# Recognizing the strand face of a YwqK family antitoxin

A tryptophan lies at one side of a binding site built largely from strands, beside a patch of tyrosines, phenylalanines and valines edged with charged residues. The site belongs to a YwqK family antitoxin from a Verrucomicrobiales toxin-antitoxin system, and the sequence shown may be one domain of the protein.

Target sequence: MKTKLGAWLFLLPLILAACSQEPVQTVPYDELEWQQDVYLWKNEPFSGVAVALHEDGSKKGEYPFVEGRFDGVVREFWPNGQQSVETHFEKGQRHGSNRYWNEAGQLTKEQIYEHDRSVSVKKYEVKAEDSKGQPHGAVR

The starting design is a helical minibinder of 66 residues: MSKRERREELFEELLRRLERADEENDLEGAKEIFLEAKRNGIAPQMLLIHFSPASFDEPFIEALAE

Backbone model:
Amino acid sequence: MKTKLGAWLFLLPLILAACSQEPVQTVPYDELEWQQDVYLWKNEPFSGVAVALHEDGSKKGEYPFVEGRFDGVVREFWPNGQQSVETHFEKGQRHGSNRYWNEAGQLTKEQIYEHDRSVSVKKYEVKAEDSKGQPHGAVR
Amino acid sequence: MSKRERREELFEELLRRLERADEENDLEGAKEIFLEAKRNGIAPQMLLIHFSPASFDEPFIEALAE
């Protein structure tokens, strides 16, 4: 009546995986406090993901943290759901690519950082004529 | 108005001022903006995420975030 011997052997790897994959704590960004160089959740340095919302309830931003500092990929979104920002952080410093898009989904800027030091930058021309490529008056 | 709402309003104001300082190449004004952010519990990294400088040199912007 002990069905646990086989399950015990499989559970050991699962327990280790669960411990190594601690649940990501997701909290509202507006409830974080920034003090003395770190973000706090209930007075403790925060590790997990903070989420911000637009007034209409759509996602505005996702902010990953380790011990109160940005760590991972920050993503922000326009109210229409298109990504507006992608910024890579490592231990509170920008490290990797930083990309910016307009509401039409066009890439407008790309920067590469190595620990907050800019190592390259590209800016893309955004033409107002692209938004008028099919004017409403011409086809309405 | 909650403390959170006041901080959000200040953040948006600081972004607008930072964009103006960039347009005017006002280095001292930009430095003061980052200091004001820190004093009010606004992470410099949040300003950096949203700020796309047109006039400031990138090394200067990096120094302001320190």
């Amino acid at each position: 009546m002990k069905t646990k011997l086989g399950a015990w052997l499989f559970l050991l790897p699962l327990i280790l995986a669960a411990c190594s994959q601690e649940p990501v704590q997701t909290v509202p960004y507006d409830e974080l406090e920034w003090q003395q160089d770190v973000y706090l959740w209930k007075n403790e340095p925060f590790s997990g993901v903070a989420v911000a919302l637009h007034e209409d309830g759509s996602k505005k931003g996702e902010y990953p943290f380790v011990e109160g500092r940005f760590d991972g990929v920050v993503r922000e979104f326009w109210p229409n759901g298109q990504q507006s920002v992608e910024t890579h952080f490592e231990k509170g410093q920008r490290h990797g690519s930083n990309r910016y898009w307009n509401e039409a989904g066009q890439l407008t800027k790309e920067q590469i950082y190595e620990h907050d030091r800019s190592v390259s930058v590209k800016k893309y021309e955004v033409k107002a004529e692209d938004s008028k490529g099919q004017p409403h008056g011409a086809v309405r | 108005m909650s403390k959170r709402e006041r901080r959000e309003e200040l953040f948006e104001e600081l972004l607008r001022r930072l964009e103006r300082a960039d347009e005017e190449n006002d280095l001292e004004g930009a430095k003061e903006i980052f200091l004001e952010a820190k004093r009010n519990g606004i992470a410099p990294q949040m300003l950096l995420i949203h700020f796309s400088p047109a006039s400031f040199d990138e090394p200067f912007i990096e120094a302001l975030a320190e």

All structures and changes in binding described here are computed by a model, not measured. Each variant is made from, and compared with, the best design so far, called the reference.

At the start, binder K38, A43 and P44 gather around target W34. The binder's third helix lays Q45, M46 and I49 across the aromatic patch, while its first and fourth helices make polar contacts at the margins.

## The margins of the interface

When K3P is put into the binder, predicted affinity for the target holds. Neither lysine nor proline keeps a steady contact from this position in the first helix. Proline is often tolerated in a helix's opening turn, which may explain the lack of a penalty. The starting design remains the reference.

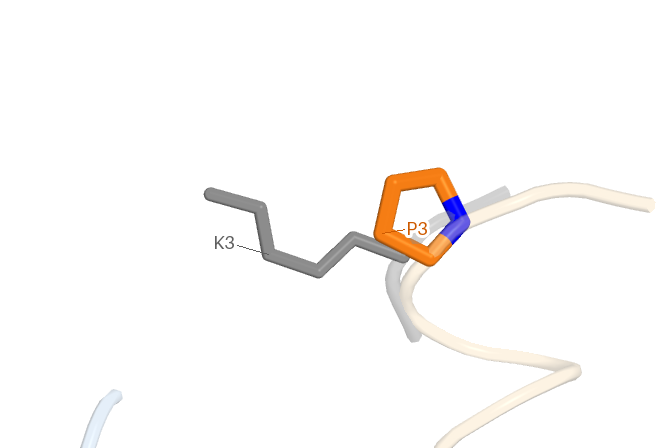
K3P is shown with the old side chain in gray and the new in orange, and with no target residue (blue in other close-ups) near enough to draw. In every panel, a dashed line is a polar contact in that particular model; the description keeps to bonds found in a majority of the models.

With the reference as the baseline, I42L leaves modelled affinity about level. Isoleucine and leucine both merely graze target W34 from this binder loop, so moving the branch point changes little at the interface. The mutation is not kept.

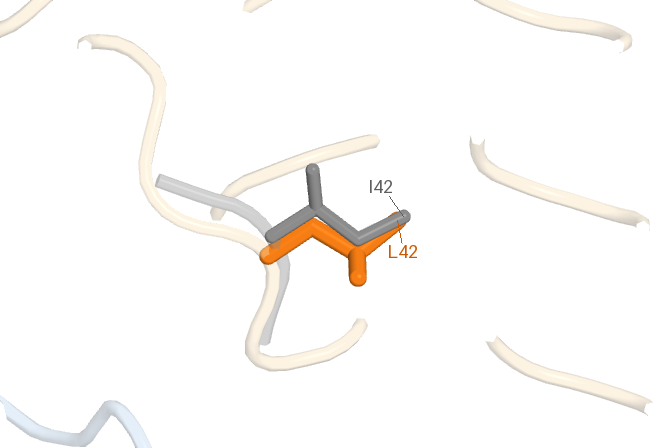
I42L is shown with no target residue within drawing range.

The binder bearing E58R is predicted to perform like the reference. In the fourth helix, glutamate forms a salt bridge with target K109 and hydrogen bonds with target Q111 and Y113. Arginine gives these up and rests against target R117 despite their like charges. A new hydrogen bond from the backbone of binder S52 to target K109 may offset the loss. Glutamate stays.

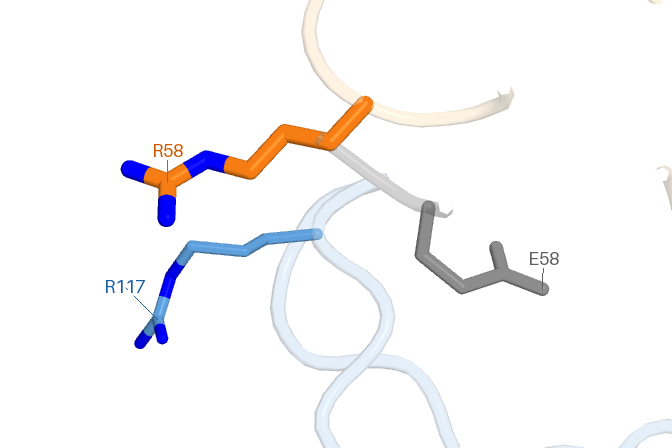
E58R appears beside target R117, with the old binder laid onto the new pose.

## The third helix and its neighbours

It seems that I49T, placed in the reference, is unfavorable to predicted binding. Isoleucine reaches from the third helix to target F70, V74 and F89. Threonine keeps the backbone hydrogen bond to target Y100 but trades that hydrophobic cluster for target T87. A smaller, polar side chain probably covers the patch less well, and isoleucine is retained.

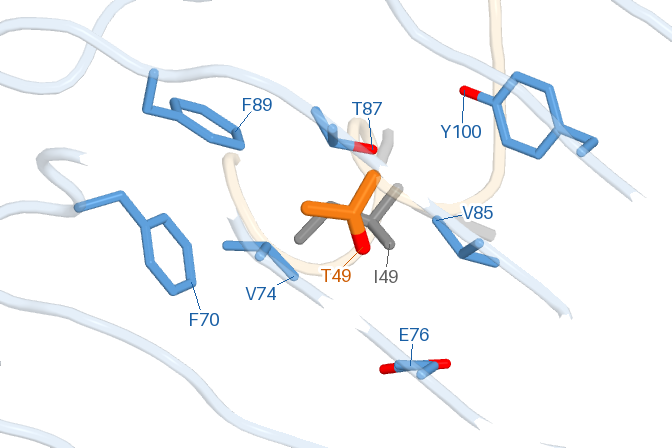
I49T is drawn among target residues including F70, V74, T87, F89 and Y100.

When P44I is introduced, computed affinity falls. Proline, at the start of the binder's third helix, sits against target W34, whereas isoleucine finds no lasting contact. Proline rings stack well on aromatic faces, and losing that fit is the likely cost. Proline stays.

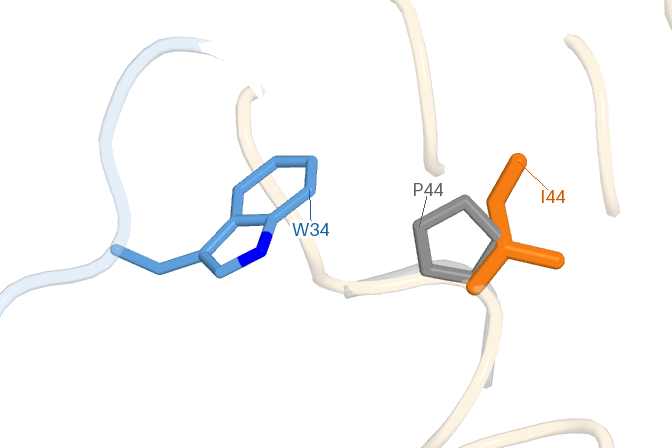
P44I is shown next to target W34.

Against the reference, S52R keeps expected affinity at baseline. Serine, in the loop after the third helix, touches target K109 and hydrogen bonds to it. Arginine instead lies against target W78 and Y100, and the binder shifts. The new aromatic contacts may roughly replace the polar one, and the mutation is set aside.

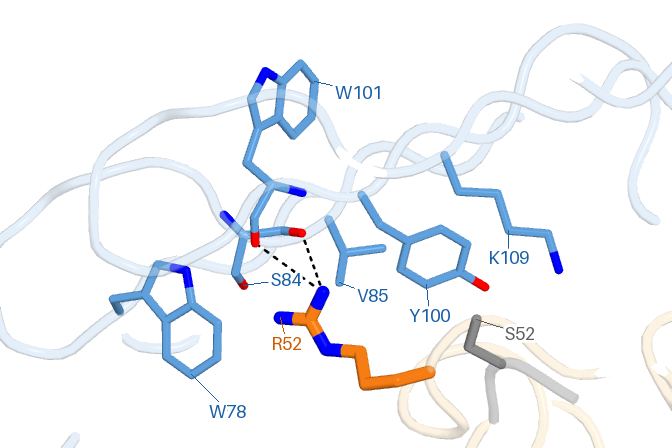
S52R is shown with target residues including W78, Y100 and K109.

The binder bearing Q45P underperforms the reference in the model. Glutamine lies against target F70 and F89, while proline contacts W34 and F70 in a shifted pose. Binder L48 exchanges its packing on target R94 for a backbone hydrogen bond, binder I49 gains target Y63, and binder E62 approaches the like charge of target D116. That repulsion, the lost F89 contact or proline's constraint on the third helix could each contribute. Glutamine is retained.

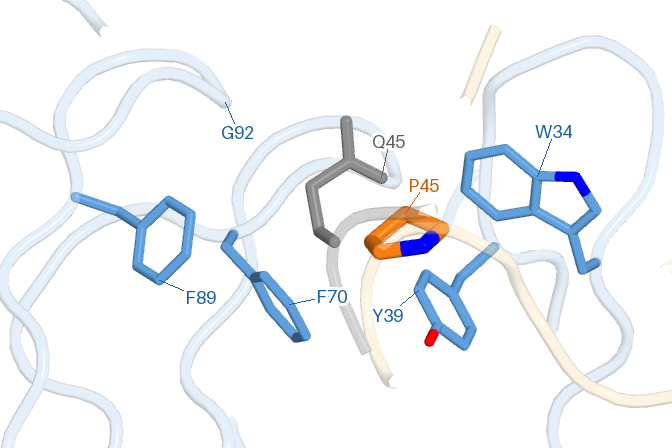
Q45P is shown with target W34, Y39, F70, F89 and G92.

M46F appears inconsequential for predicted binding. From the third helix, methionine touches target Y29, Y63 and F70, and phenylalanine keeps only the tyrosines. An aromatic ring brings no evident advantage among these aromatic neighbours, so the reference stands.

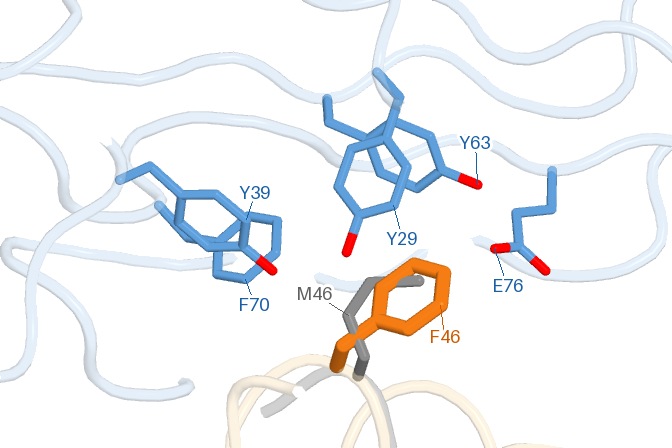
M46F is shown with target Y29, Y39, Y63, F70 and E76.

When E58D goes into the binder's fourth helix, modelled affinity holds. Aspartate keeps the charge but is shorter, and it loses the links to target K109, Q111 and Y113 without forming others. Together with E58R, this suggests that those links contribute little in the present pose. The reference keeps glutamate.

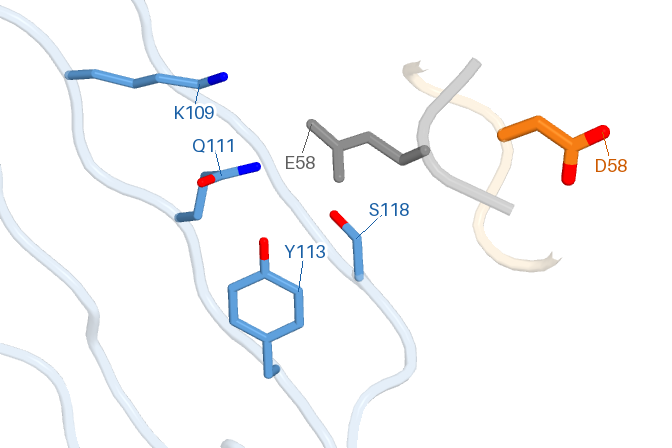
E58D is drawn with target K109, Q111, Y113 and S118.

Relative to the reference, M46A leaves computed affinity about the same. Alanine only brushes target Y29, Y39 and F70, giving up methionine's close packing. Meanwhile, binder I49 gains contact with target Y63, and binder R4 forms a salt bridge with target D30. These may compensate, although the similar results for methionine, phenylalanine and alanine suggest a tolerant position. Methionine remains.

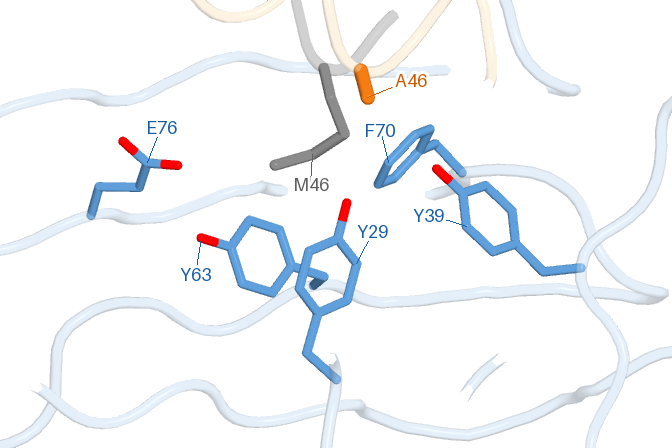
M46A is shown with target Y29, Y39, Y63, F70 and E76.

The binder bearing A43M is predicted to perform far worse than the reference. In the loop before the third helix, both side chains contact target W34 and Y39, and the variant even adds a contact between binder I49 and target V85. The contacts therefore do not explain the loss. One possibility is that the space beside these rings fits a methyl group but takes methionine only with strain. Alanine stays.

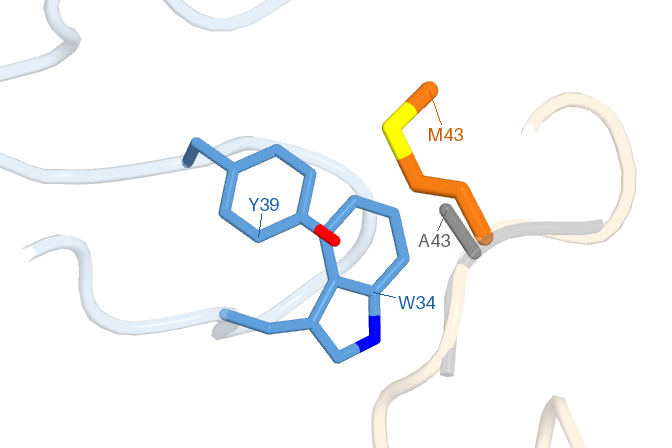
A43M is shown beside target W34 and Y39.

## The outer helices and the rim

It seems that R4A is favorable to predicted binding. Arginine, in the first helix, rests on target D30 and hydrogen bonds to its backbone, while alanine keeps only the packing. Losing a bond does not explain a gain, but alanine favors helices and may spare the cost of ordering a long, flexible side chain. This variant becomes the reference.

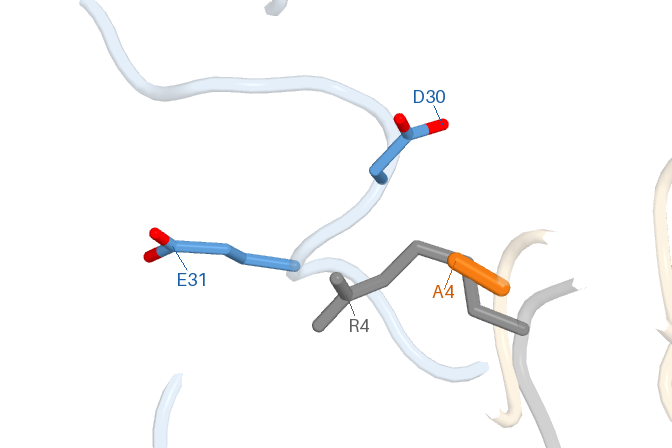
R4A is shown near target D30 and E31.

When A54P is added to this reference, predicted affinity rises sharply. Alanine, at the start of the fourth helix, scarcely reaches target K123, whereas proline settles on target S118 and V121 as the pose shifts. Binder S52 releases its hydrogen bond to target K109 and bonds instead to target R94 and Y113 and, through its backbone, Q111. Binder A4 leaves target D30, and binder E58 loses its hydrogen bond to target Q111.

Proline plausibly supplies a compact nonpolar surface while stiffening the junction of loop and helix, which could position the serine for its new partners. The reference now carries R4A and A54P.

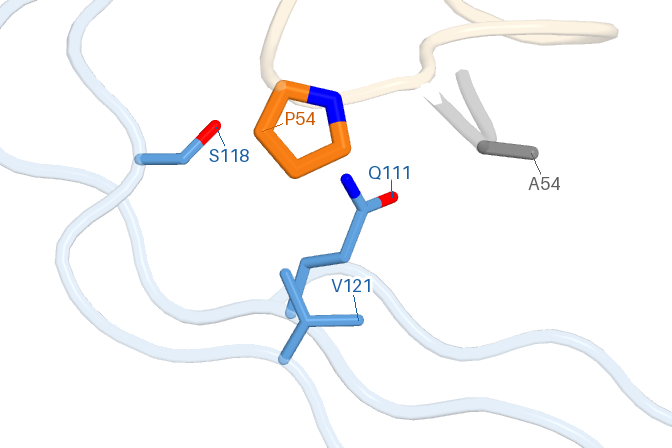
A54P is shown with target Q111, S118 and V121, with the old binder laid onto the new pose.

With the new reference as the baseline, G41F keeps expected affinity level. The loop glycine barely meets target W34, and phenylalanine lies against target Q35 instead. Contact with this polar rim residue apparently adds little, and the mutation is not carried forward.

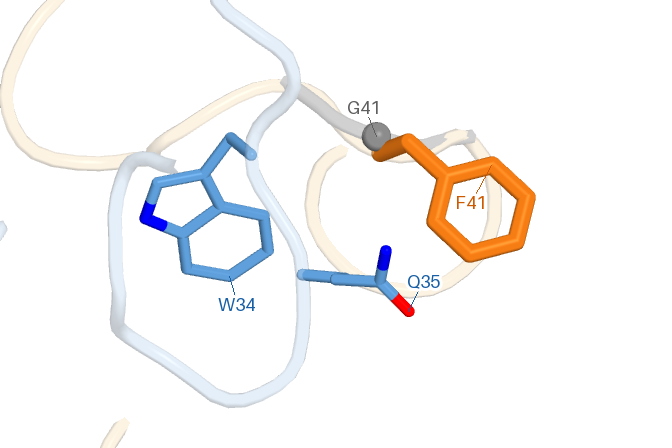
G41F is shown beside target W34 and Q35.

The binder bearing E58I falls far below the reference in predicted binding. In the current pose, glutamate forms a salt bridge with target R117, while isoleucine has no steady partner. Nearby contacts go as well: binder P54 with target S118, binder D57 with target R117, and the backbone bond from binder S52 to target Q111. That serine turns to target Y100 and K109, and binder A4 regains target D30.

Arginine and aspartate are tolerated at position 58 in the starting design, so the salt bridge may matter only in the pose that comes with A54P. Alternatively, a branched, nonpolar residue may suit this polar helical site particularly badly. The variants do not separate these explanations, and glutamate is retained.

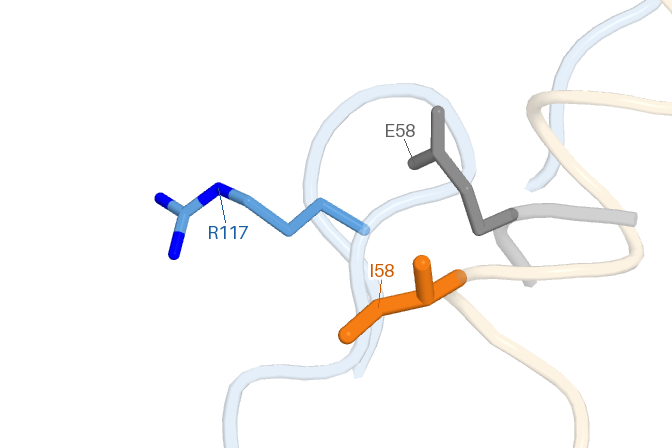
E58I is shown with target R117.

E8I seems inconsequential for modelled binding. Glutamate in the first helix forms a salt bridge with target K60, whereas isoleucine only skims target D30. A peripheral ion pair competes with water and may be worth little overall. The reference is unchanged.

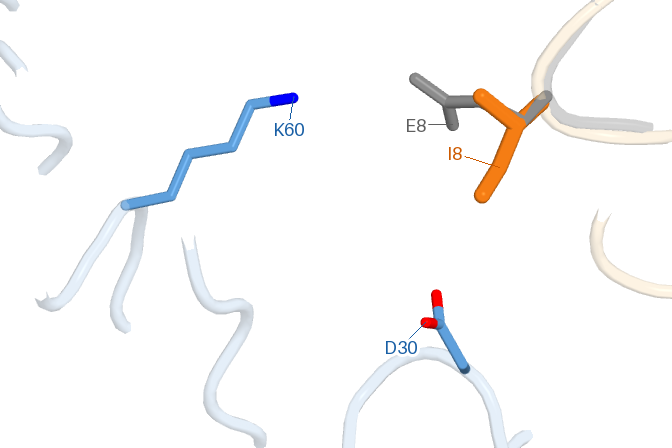
E8I is shown with target D30 and K60.

## The interface as a whole

The best design carries R4A and A54P and is predicted to bind far better than the starting design.

Its sequence: MSKAERREELFEELLRRLERADEENDLEGAKEIFLEAKRNGIAPQMLLIHFSPPSFDEPFIEALAE

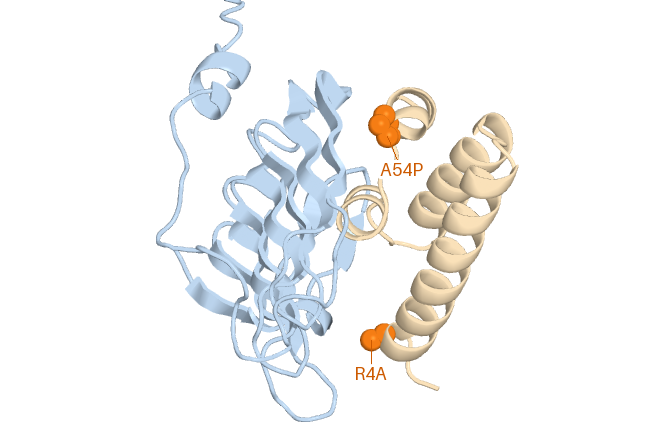
The whole complex is shown with the target in pale blue, the binder in pale orange and the side chains changed by R4A and A54P as orange spheres.

On the aromatic side of this target, the predictions favor a close fit: a small alanine at binder position 43 and proline at 44 against target W34, glutamine at 45 across target F70 and F89, and a hydrophobic isoleucine at 49 on target F70, V74 and F89. They disfavor methionine at 43, isoleucine at 44, proline at 45 and the smaller, polar threonine at 49.

On the polar side, they favor proline at binder position 54 against target S118 and V121. In that pose, binder S52 supplies hydrogen bonds, and binder D57 and E58 pair with target R94 and R117 respectively, although D57 is untested by mutation. Glutamate is strongly preferred there to isoleucine at 58. In the binder's first helix, alanine is favored over arginine at position 4. Binder positions 3, 8, 41, 42 and 46 tolerate the substitutions tried, with no predicted reward for added hydrophobic bulk.